# Mutating a minibinder against CcmA

The target is the cytochrome c biogenesis ATP-binding export protein CcmA.

Target sequence: MTGQTPLLEAKNLQCERDDRILFENLSFSVHSGDVVQIEGPNGAGKTTLLKLLCGLAPLRQGELFWRGERMSQARPQFLSSLLYLGHKTGVKALLTPLENLRAWCAQREDVNEERMMSALETVGLAGYEYSPCNSLSAGQQRRAALARLHVSSAPLWVLDEAFTAIDKKGVAQLETLLREKANGGGAVILTTHHSLHLSGEVRRIQLGAVS

Starting binder: SGASIFEELEDLFGGKISKKLKDKVKDVLRRLAKAKDKKEQEKLRKELEEILKEIEKEGGKKVSEKEIKETAEFYSYAAIYMPAEIEALLKDDD

The two are predicted to dock like this:
């Protein structure tokens, strides 16, 4: 059964930076079950596009719809339905992984500490849950942020440079998790420099080259 | 190319934002991220609006009062609903 209302729809998006058009006339939809990869060279606007889609940068041209409603009216519902993990994780360096995850969950998830601890163990931080993040490696800090995926109920995940700073085993685990998210009725939008080895279809959206 | 909030604001206002004004924006957004009372949130949103007016005076582009208000509302909502994500966007990337 196809023809369901998309989770997210973008119509005629345009973005300009320093008097250069990064992309224009960009339209697409994201449906339940989708894994969507945004492709393009560095500087093509991939991060900017993800921020526009997530409501983290104002949209000046074009329209966004969340579950069929204009974003101007749906924004609170949309922001509560979204997990965004950017190039920088936003982890607080003086807080532990558990403290960071607890703070992230506080306004989003009804998740007890047992589940938070389990999420940290799953991403490879068993034994580090109470160590301040500034004492951890960059990869460990990345995994502290990736724990959010294991406690999130958000139907839409948007991941900028999804596989940065994780090893081959972590990449395979994350690929499996993303496919499971999509198969469970959610959707994933991502960027990456890695070749994806996900089962199932990956839709690709190519941003143009720099002029 | 860290795509910080300040890159967006510098594009909108047509000029570099001074460190002093950047610090004011960071402070207001971090306080918005912690605010639980709607009256406090509205007060902080108006404070952000005034900071954006200061930025406009130093920038090279005229920006309407409506657009300044809408920009303040936009980032205030983001700070309230996605505080960790906004915190990541407040850090300059060199």
């Amino acid at each position: 059964m196809t023809g369901q209302t998309p989770l997210l729809e973008a119509k005629n998006l345009q973005c300009e930076r320093d008097d250069r058009i990064l992309f224009e006339n960009l339209s697409f939809s994201v449906h339940s079950g989708d894994v969507v990869q945004i492709e393009g060279p560095n500087g093509a606007g991939k991060t900017t596009l993800l921020k526009l889609l997530c409501g983290l940068a104002p949209l000046r041209q074009g329209e966004l719809f969340w579950r069929g409603e204009r974003m101007s009216q749906a924004r609170p519902q949309f922001l509560s339905s979204l997990l965004y993990l950017g190039h920088k994780t936003g982890v607080k360096a003086l807080l532990t992984p558990l403290e960071n995850l607890r703070a992230w969950c506080a306004q989003r998830e009804d998740v007890n500490e047992e589940r938070m601890m389990s999420a940290l163990e799953t991403v490879g931080l068993a034994g580090y849950e109470y160590s301040p993040c500034n004492s951890l490696s960059a990869g460990q800090q990345r995994r502290a942020a990736l724990a959010r995926l294991h406690v999130s109920s958000a139907p839409l995940w948007v991941l900028d440079e999804a596989f940065t700073a994780i090893d081959k085993k972590g990449v395979a685990q994350l690929e499996t998790l993303l496919r499971e998210k999509a198969n469970g009725g959610g959707a994933v939008i991502l960027t990456t420099h890695h070749s994806l080895h996900l089962s199932g279809e990956v839709r690709r959206i190519q941003l143009g080259a720099v002029s | 190319s860290g795509a910080s909030i300040f890159e967006e604001l510098e594009d909108l206002f047509g000029g570099k934002i001074s460190k002093k004004l950047k610090d004011k924006v960071k402070d207001v957004l971090r306080r918005l991220a912690k605010a639980k009372d709607k009256k406090e949130q509205e007060k902080l949103r108006k404070e952000l609006e005034e900071i954006l007016k200061e930025i406009e005076k130093e920038g090279g582009k005229k920006v309407s009062e409506k657009e300044i208000k809408e920009t303040a509302e936009f980032y205030s909502y983001a700070a309230i609903y996605m505080p960790a994500e906004i915190e990541a966007l407040l850090k300059d990337d060199d």

Every structure and binding outcome here is a computed prediction, and nothing has been measured.

## The rim of the interface

Do E7S and E87Q make the starting design a weaker binder?

Result: Not weaker, just equivalent in predicted binding. Binder position 7, in helix 1, only grazes target R17 with either side chain. Position 87, in helix 5, brushes target G90 and, as glutamine, K92 too. Neither charge seems important, and the starting design remains the current lead.

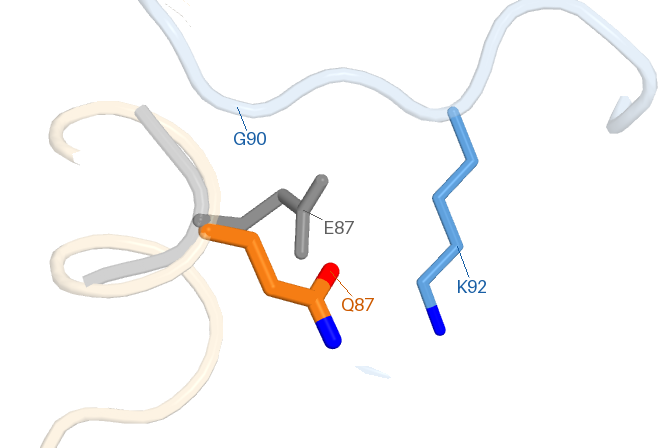
E87Q near target G90 and K92, with the old side chain gray, the new one orange and target residues blue. Each close-up shows one of several predicted models, with close polar atoms joined by dashes; the description keeps to bonds found in a majority of the models.

True or false: relative to the current lead, A3E with E87Y would favor binding.

Result: False; predicted binding is about the same. In the binder's N-terminal loop, E3 keeps alanine's backbone hydrogen bond to target K51 and adds a salt bridge to R17 and a hydrogen bond to T48. Binder Y87 rests against target G90 and K92. These added contacts bring no evident benefit, and the mutations are not kept.

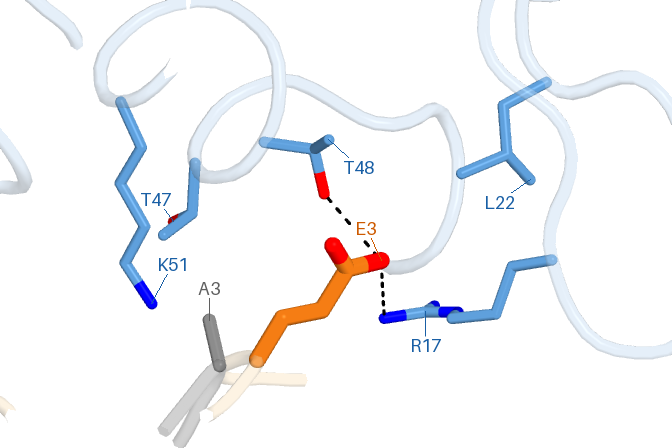
A3E among target R17, T48 and K51.

## Helices 4 and 5 and the terminal loops

What is the expected effect of L12K, Y81L and P83I on binding?

Result: They are expected to diminish it greatly. Binder position 12, in helix 1, loses its contact with target R60. In helix 4, Y81 lies against target P76 and L79, whereas L81 meets W104 and R108. Binder I83 reaches target G90, replacing a helix 5 proline that made little contact. The binder adopts a different pose, perhaps because it loses the aromatic ring or the proline's rigidity, but the three effects cannot be separated.

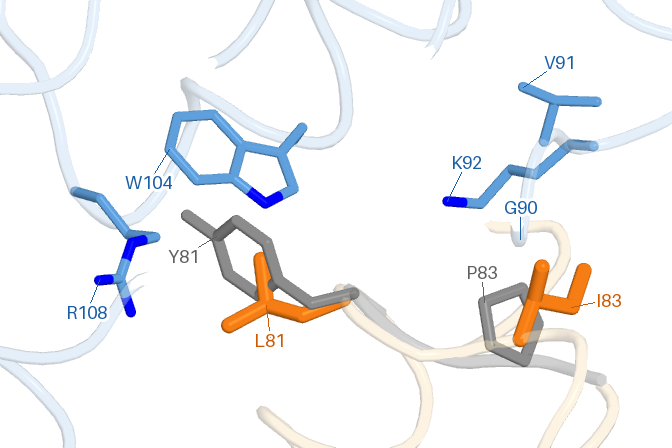
Y81L and P83I near target G90, W104 and R108, with the old binder laid onto the new pose.

Would A3S and D92T weaken binding?

Result: No, the design is predicted to be equivalent. Binder S3 gives up alanine's packing against target K51 but retains the backbone hydrogen bond. In the C-terminal loop, T92 only skims target K88, where D92 makes a backbone hydrogen bond. That bond appears dispensable.

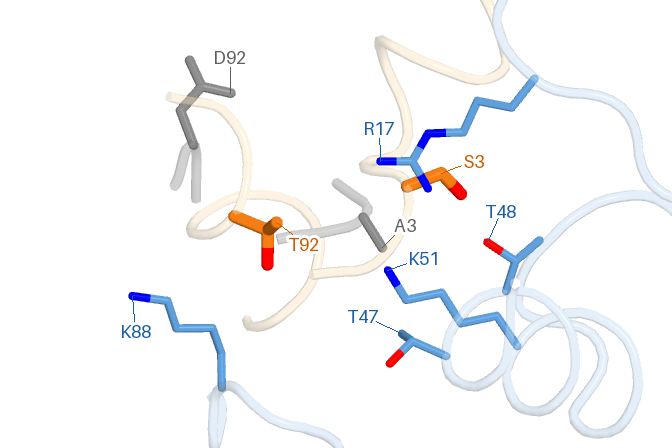
A3S and D92T with target R17, K51 and K88.

True or false: E85Q would favor binding over the current lead.

Result: False; it is predicted to disfavor binding. Binder E85, in helix 5, sits against target L56 and Y84 and forms a salt bridge with R108. Glutamine preserves the packing and hydrogen-bonds to the backbone of target Y84, but cannot pair charges with the arginine. This suggests that the negative charge matters, although binder E8 and D11 also lose contacts.

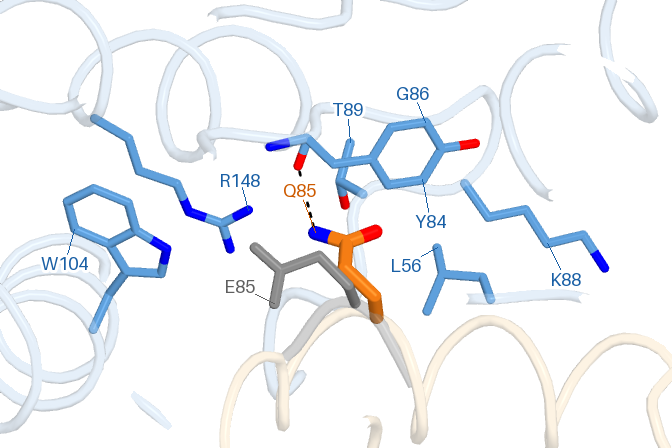
E85Q beside target L56, Y84 and W104.

What should A84L do to binding?

Result: It is expected to have essentially no effect. Binder A84, in helix 5, hardly reaches the target, while leucine settles against target K92, W104 and R148. Binder E8 and D11 meanwhile lose contacts, which may offset the added packing.

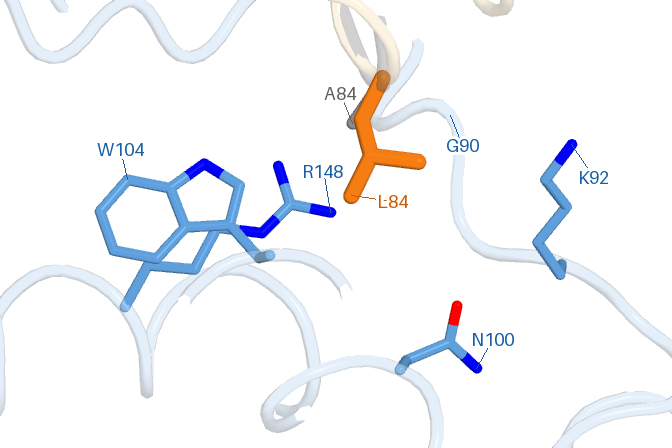
A84L beside target K92, W104 and R148.

Do E87M and L89K make this a weaker binder?

Result: Yes, it is predicted to be far weaker. The design cannot be placed reliably on the target, so its contacts are unknown. In the current lead, binder L89 in helix 5 nestles against target K51 and L56. A lysine there could repel K51 and sacrifice nonpolar packing. Since position 87 has tolerated other substitutions, L89K is the likelier cause, though it is not tested alone.

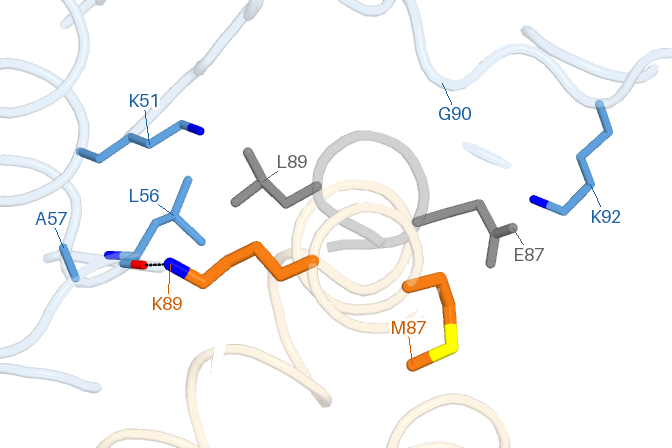
L89K and E87M with target K51, L56, G90 and K92.

True or false: A3D with Y77D would favor binding.

Result: True, by prediction, and this design becomes the current lead. In binder helix 4, Y77 leans on target R75 and P76, while D77 forms a salt bridge with R75. Binder position 3 moves from target K51 to H87 and K88, near the like-charged D160, and binder G2 takes over the backbone hydrogen bond to K51. Pairing an acid with R75 is a plausible source of the gain, but either mutation could be responsible.

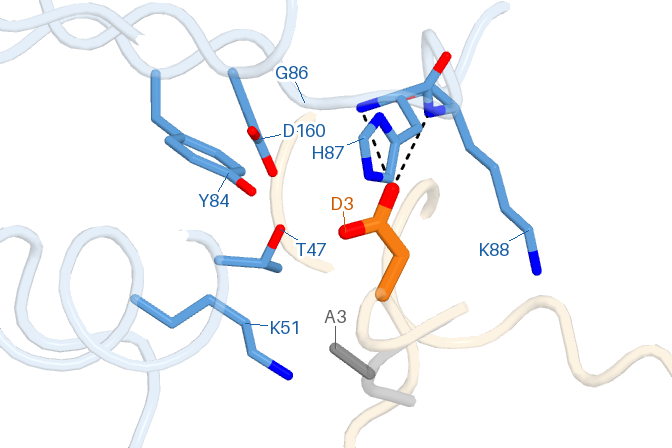
A3D among target K51, H87, K88 and D160.

What effect are D3V and K91T expected to have?

Result: Predicted binding hardly changes. Binder V3 leaves target H87 and K88 for glancing contacts with R17, T48 and K51, and the possible repulsion from D160 disappears. In helix 5, T91 lacks K91's backbone hydrogen bond to target K88. Aspartate at binder position 3 therefore seems optional, though the current lead retains it.

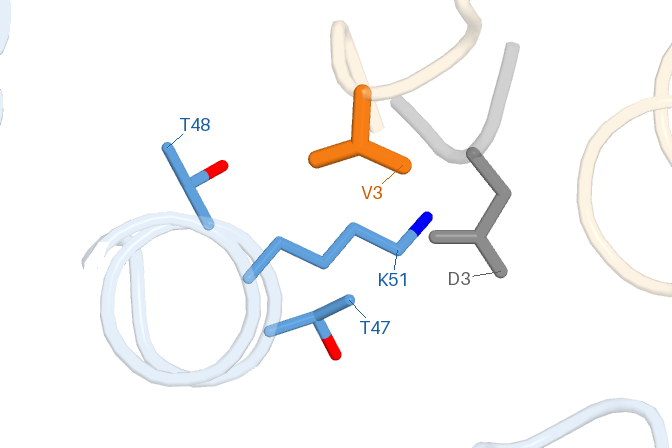
D3V near target T47, T48 and K51, with the old binder laid onto the new pose.

Is the binder weaker with K36T, I80L and L89E?

Result: Not weaker, just comparable in modelled binding. Binder loop position 36 has no lasting target contact either way, and position 80 in helix 4 loses only a faint one with target Q107. Binder E89 gives up leucine's contact with target L56 but stays against K51 and forms a salt bridge with it. Tolerance of glutamate supports the idea that lysine's positive charge is a problem here. None of the three is kept.

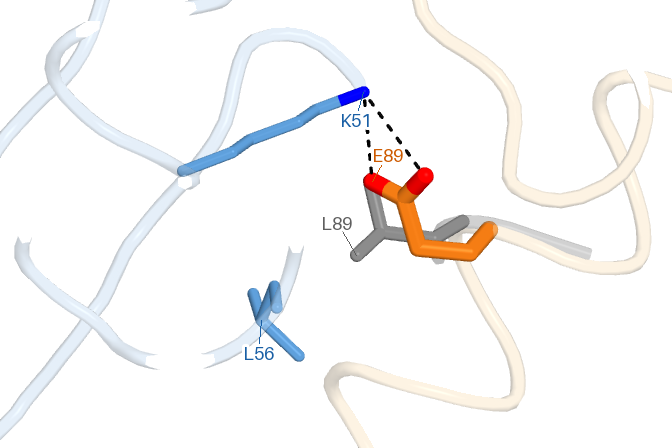
L89E beside target K51 and L56.

## The surface around target L56 and P58

True or false: relative to the current lead, M82L, A88V and D92A would favor binding.

Result: True; predicted binding improves, and all three are carried forward. In the loop between binder helices 4 and 5, L82 meets the same target leucines as methionine: L56, L79 and the target's own L82. Binder V88, in helix 5, stays against target K88, while A92 loses a marginal contact with it. Elsewhere, binder D3 gains a salt bridge with target K51. The less flexible leucine may suit the nonpolar patch, but no mutation can be credited alone.

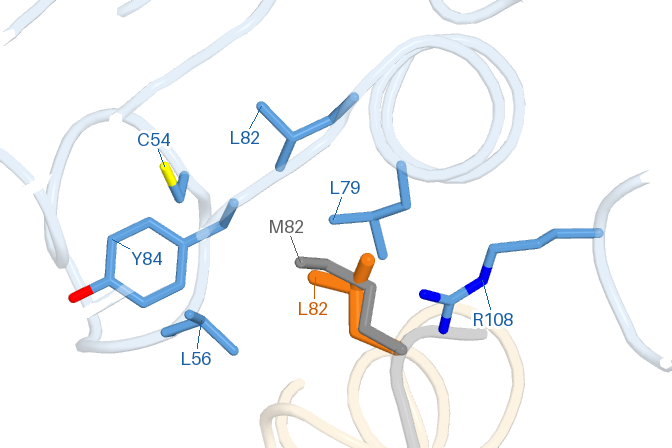
Binder M82L beside target L56, L79 and L82.

What is the expected effect of F74V?

Result: It is expected to enhance binding, and it joins the current lead. Binder F74, in helix 4, spreads across target G55, L56, A57, P58 and R75, with a backbone hydrogen bond to R75. Valine keeps only A57 and P58, so the local contacts do not explain the gain. Binder D11 does recover its contacts with target R17 and D18, hinting that a smaller side chain lets the binder settle differently.

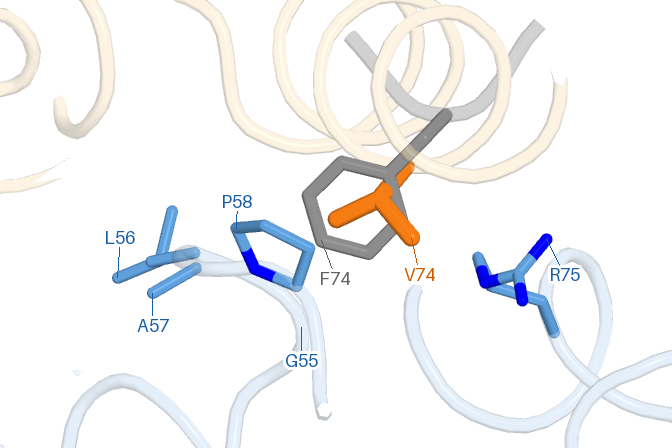
F74V against target G55, L56, A57, P58 and R75.

## The surface around target R17 and K51

Does E8S weaken the binder?

Result: No, predicted binding is equivalent. Binder E8, in helix 1, forms salt bridges with target R17 and K51 and touches A57, whereas serine scarcely reaches R17 and A57. A new salt bridge between binder E67 and target R60 may compensate, or the original pairs may contribute little. The current lead keeps E8.

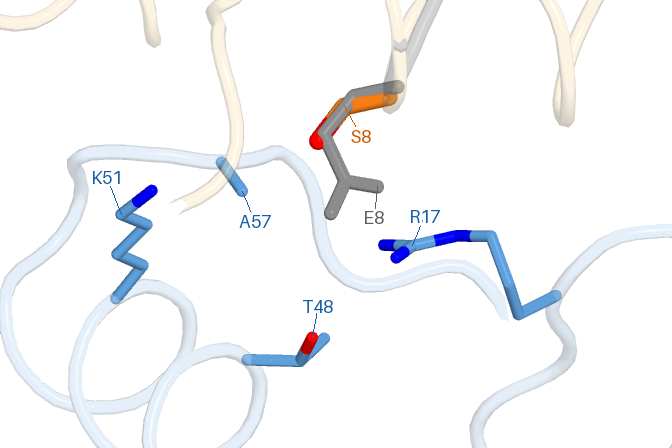
E8S near target R17, K51 and A57.

True or false: G2W would favor binding.

Result: False; computed binding is essentially unaffected. In the binder's N-terminal loop, tryptophan preserves glycine's backbone hydrogen bond to target K51 and adds packing against R17 and D18. Covering these charged residues with a large ring may offer little hydrophobic benefit.

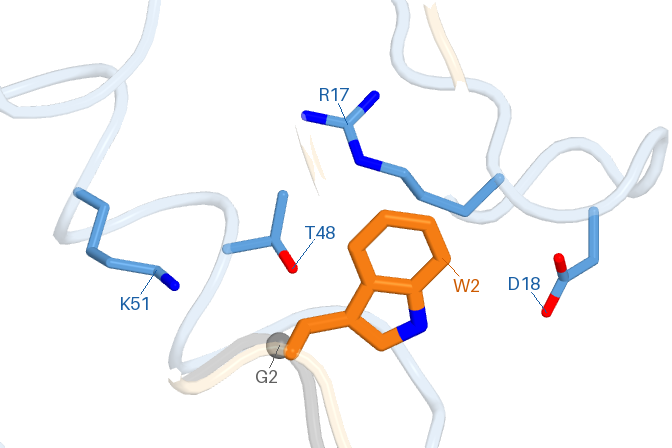
G2W beside target R17, D18 and K51.

How are D3I, K61N and V88L expected to affect binding?

Result: They are expected to diminish it. Binder I3 trades a hydrogen bond to target H87 for packing against R17. In another binder loop, N61 loses lysine's salt bridge with target D19, along with its proximity to the like-charged R60. Binder L88 extends from target K88 to G90, and binder E85 loses a hydrogen bond to target W104. The lost polar contacts may explain the decline, but no single mutation is isolated.

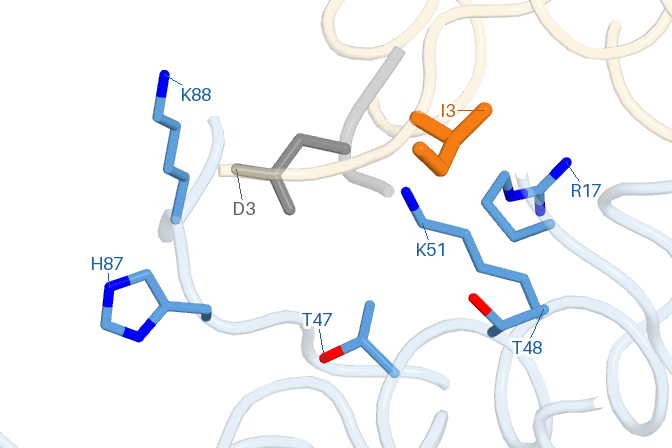
D3I among target R17, K51 and H87.

Do D3Y, L12W and A84T make a weaker binder than the current lead?

Result: Not weaker, just about equal by prediction, so the current lead stands. Binder Y3 exchanges the hydrogen bond to target H87 for one to R17, and also lies against that arginine. Binder W12 contacts target R60 as leucine does, and T84 fits more closely against target G90 and W104. All three sites appear to accept larger side chains without a net gain.

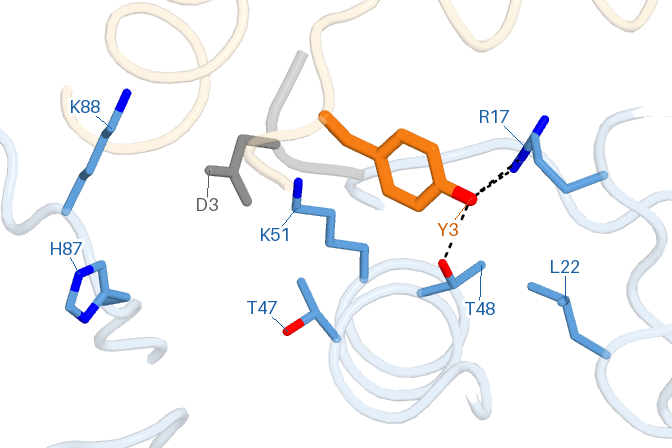
D3Y among target R17, K51 and H87.

## The whole interface

The best design carries A3D, F74V, Y77D, M82L, A88V and D92A. It is predicted to bind far better than the start, and its interface is modelled with confidence.

Final binder: SGDSIFEELEDLFGGKISKKLKDKVKDVLRRLAKAKDKKEQEKLRKELEEILKEIEKEGGKKVSEKEIKETAEVYSDAAIYLPAEIEVLLKADD

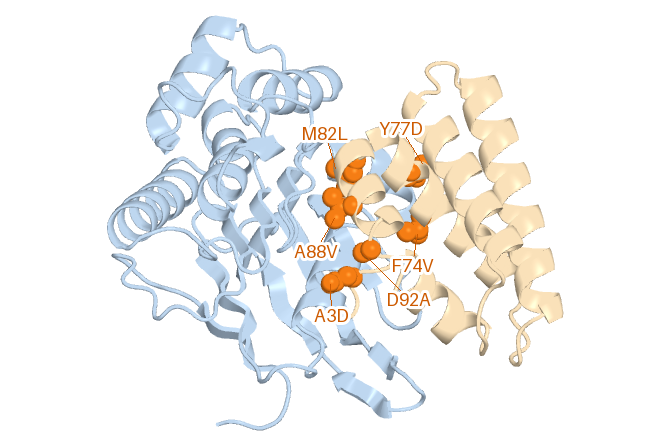
The final complex, with the target pale blue, the binder pale orange and side chains that differ from the start as orange spheres.

The predictions favor a nonpolar center built from binder helices 4 and 5 and the loop between them. Binder V74 and Y75 cover target A57 and P58, binder Y81 lies on target P76 and L79, and binder L82, I86 and L89 gather around target L56. At position 74, compact valine is favored over phenylalanine.

Around this center, they favor acids facing the target's basic residues. The clearest case is binder E85 with target R108. Binder D77 with target R75 fits the pattern, although its evidence, like that for binder L82 and V88, comes from combined mutations. Position 89 accepts leucine or glutamate opposite target K51.

Binder positions 2, 3, 7, 8, 84 and 87 tolerate substitution, and extra contacts there do not reliably improve predicted binding. The predictions argue against neutralizing E85 and, less directly, against a positive charge at position 89. They also disfavor the combination of L12K, Y81L and P83I, and that of D3I, K61N and V88L.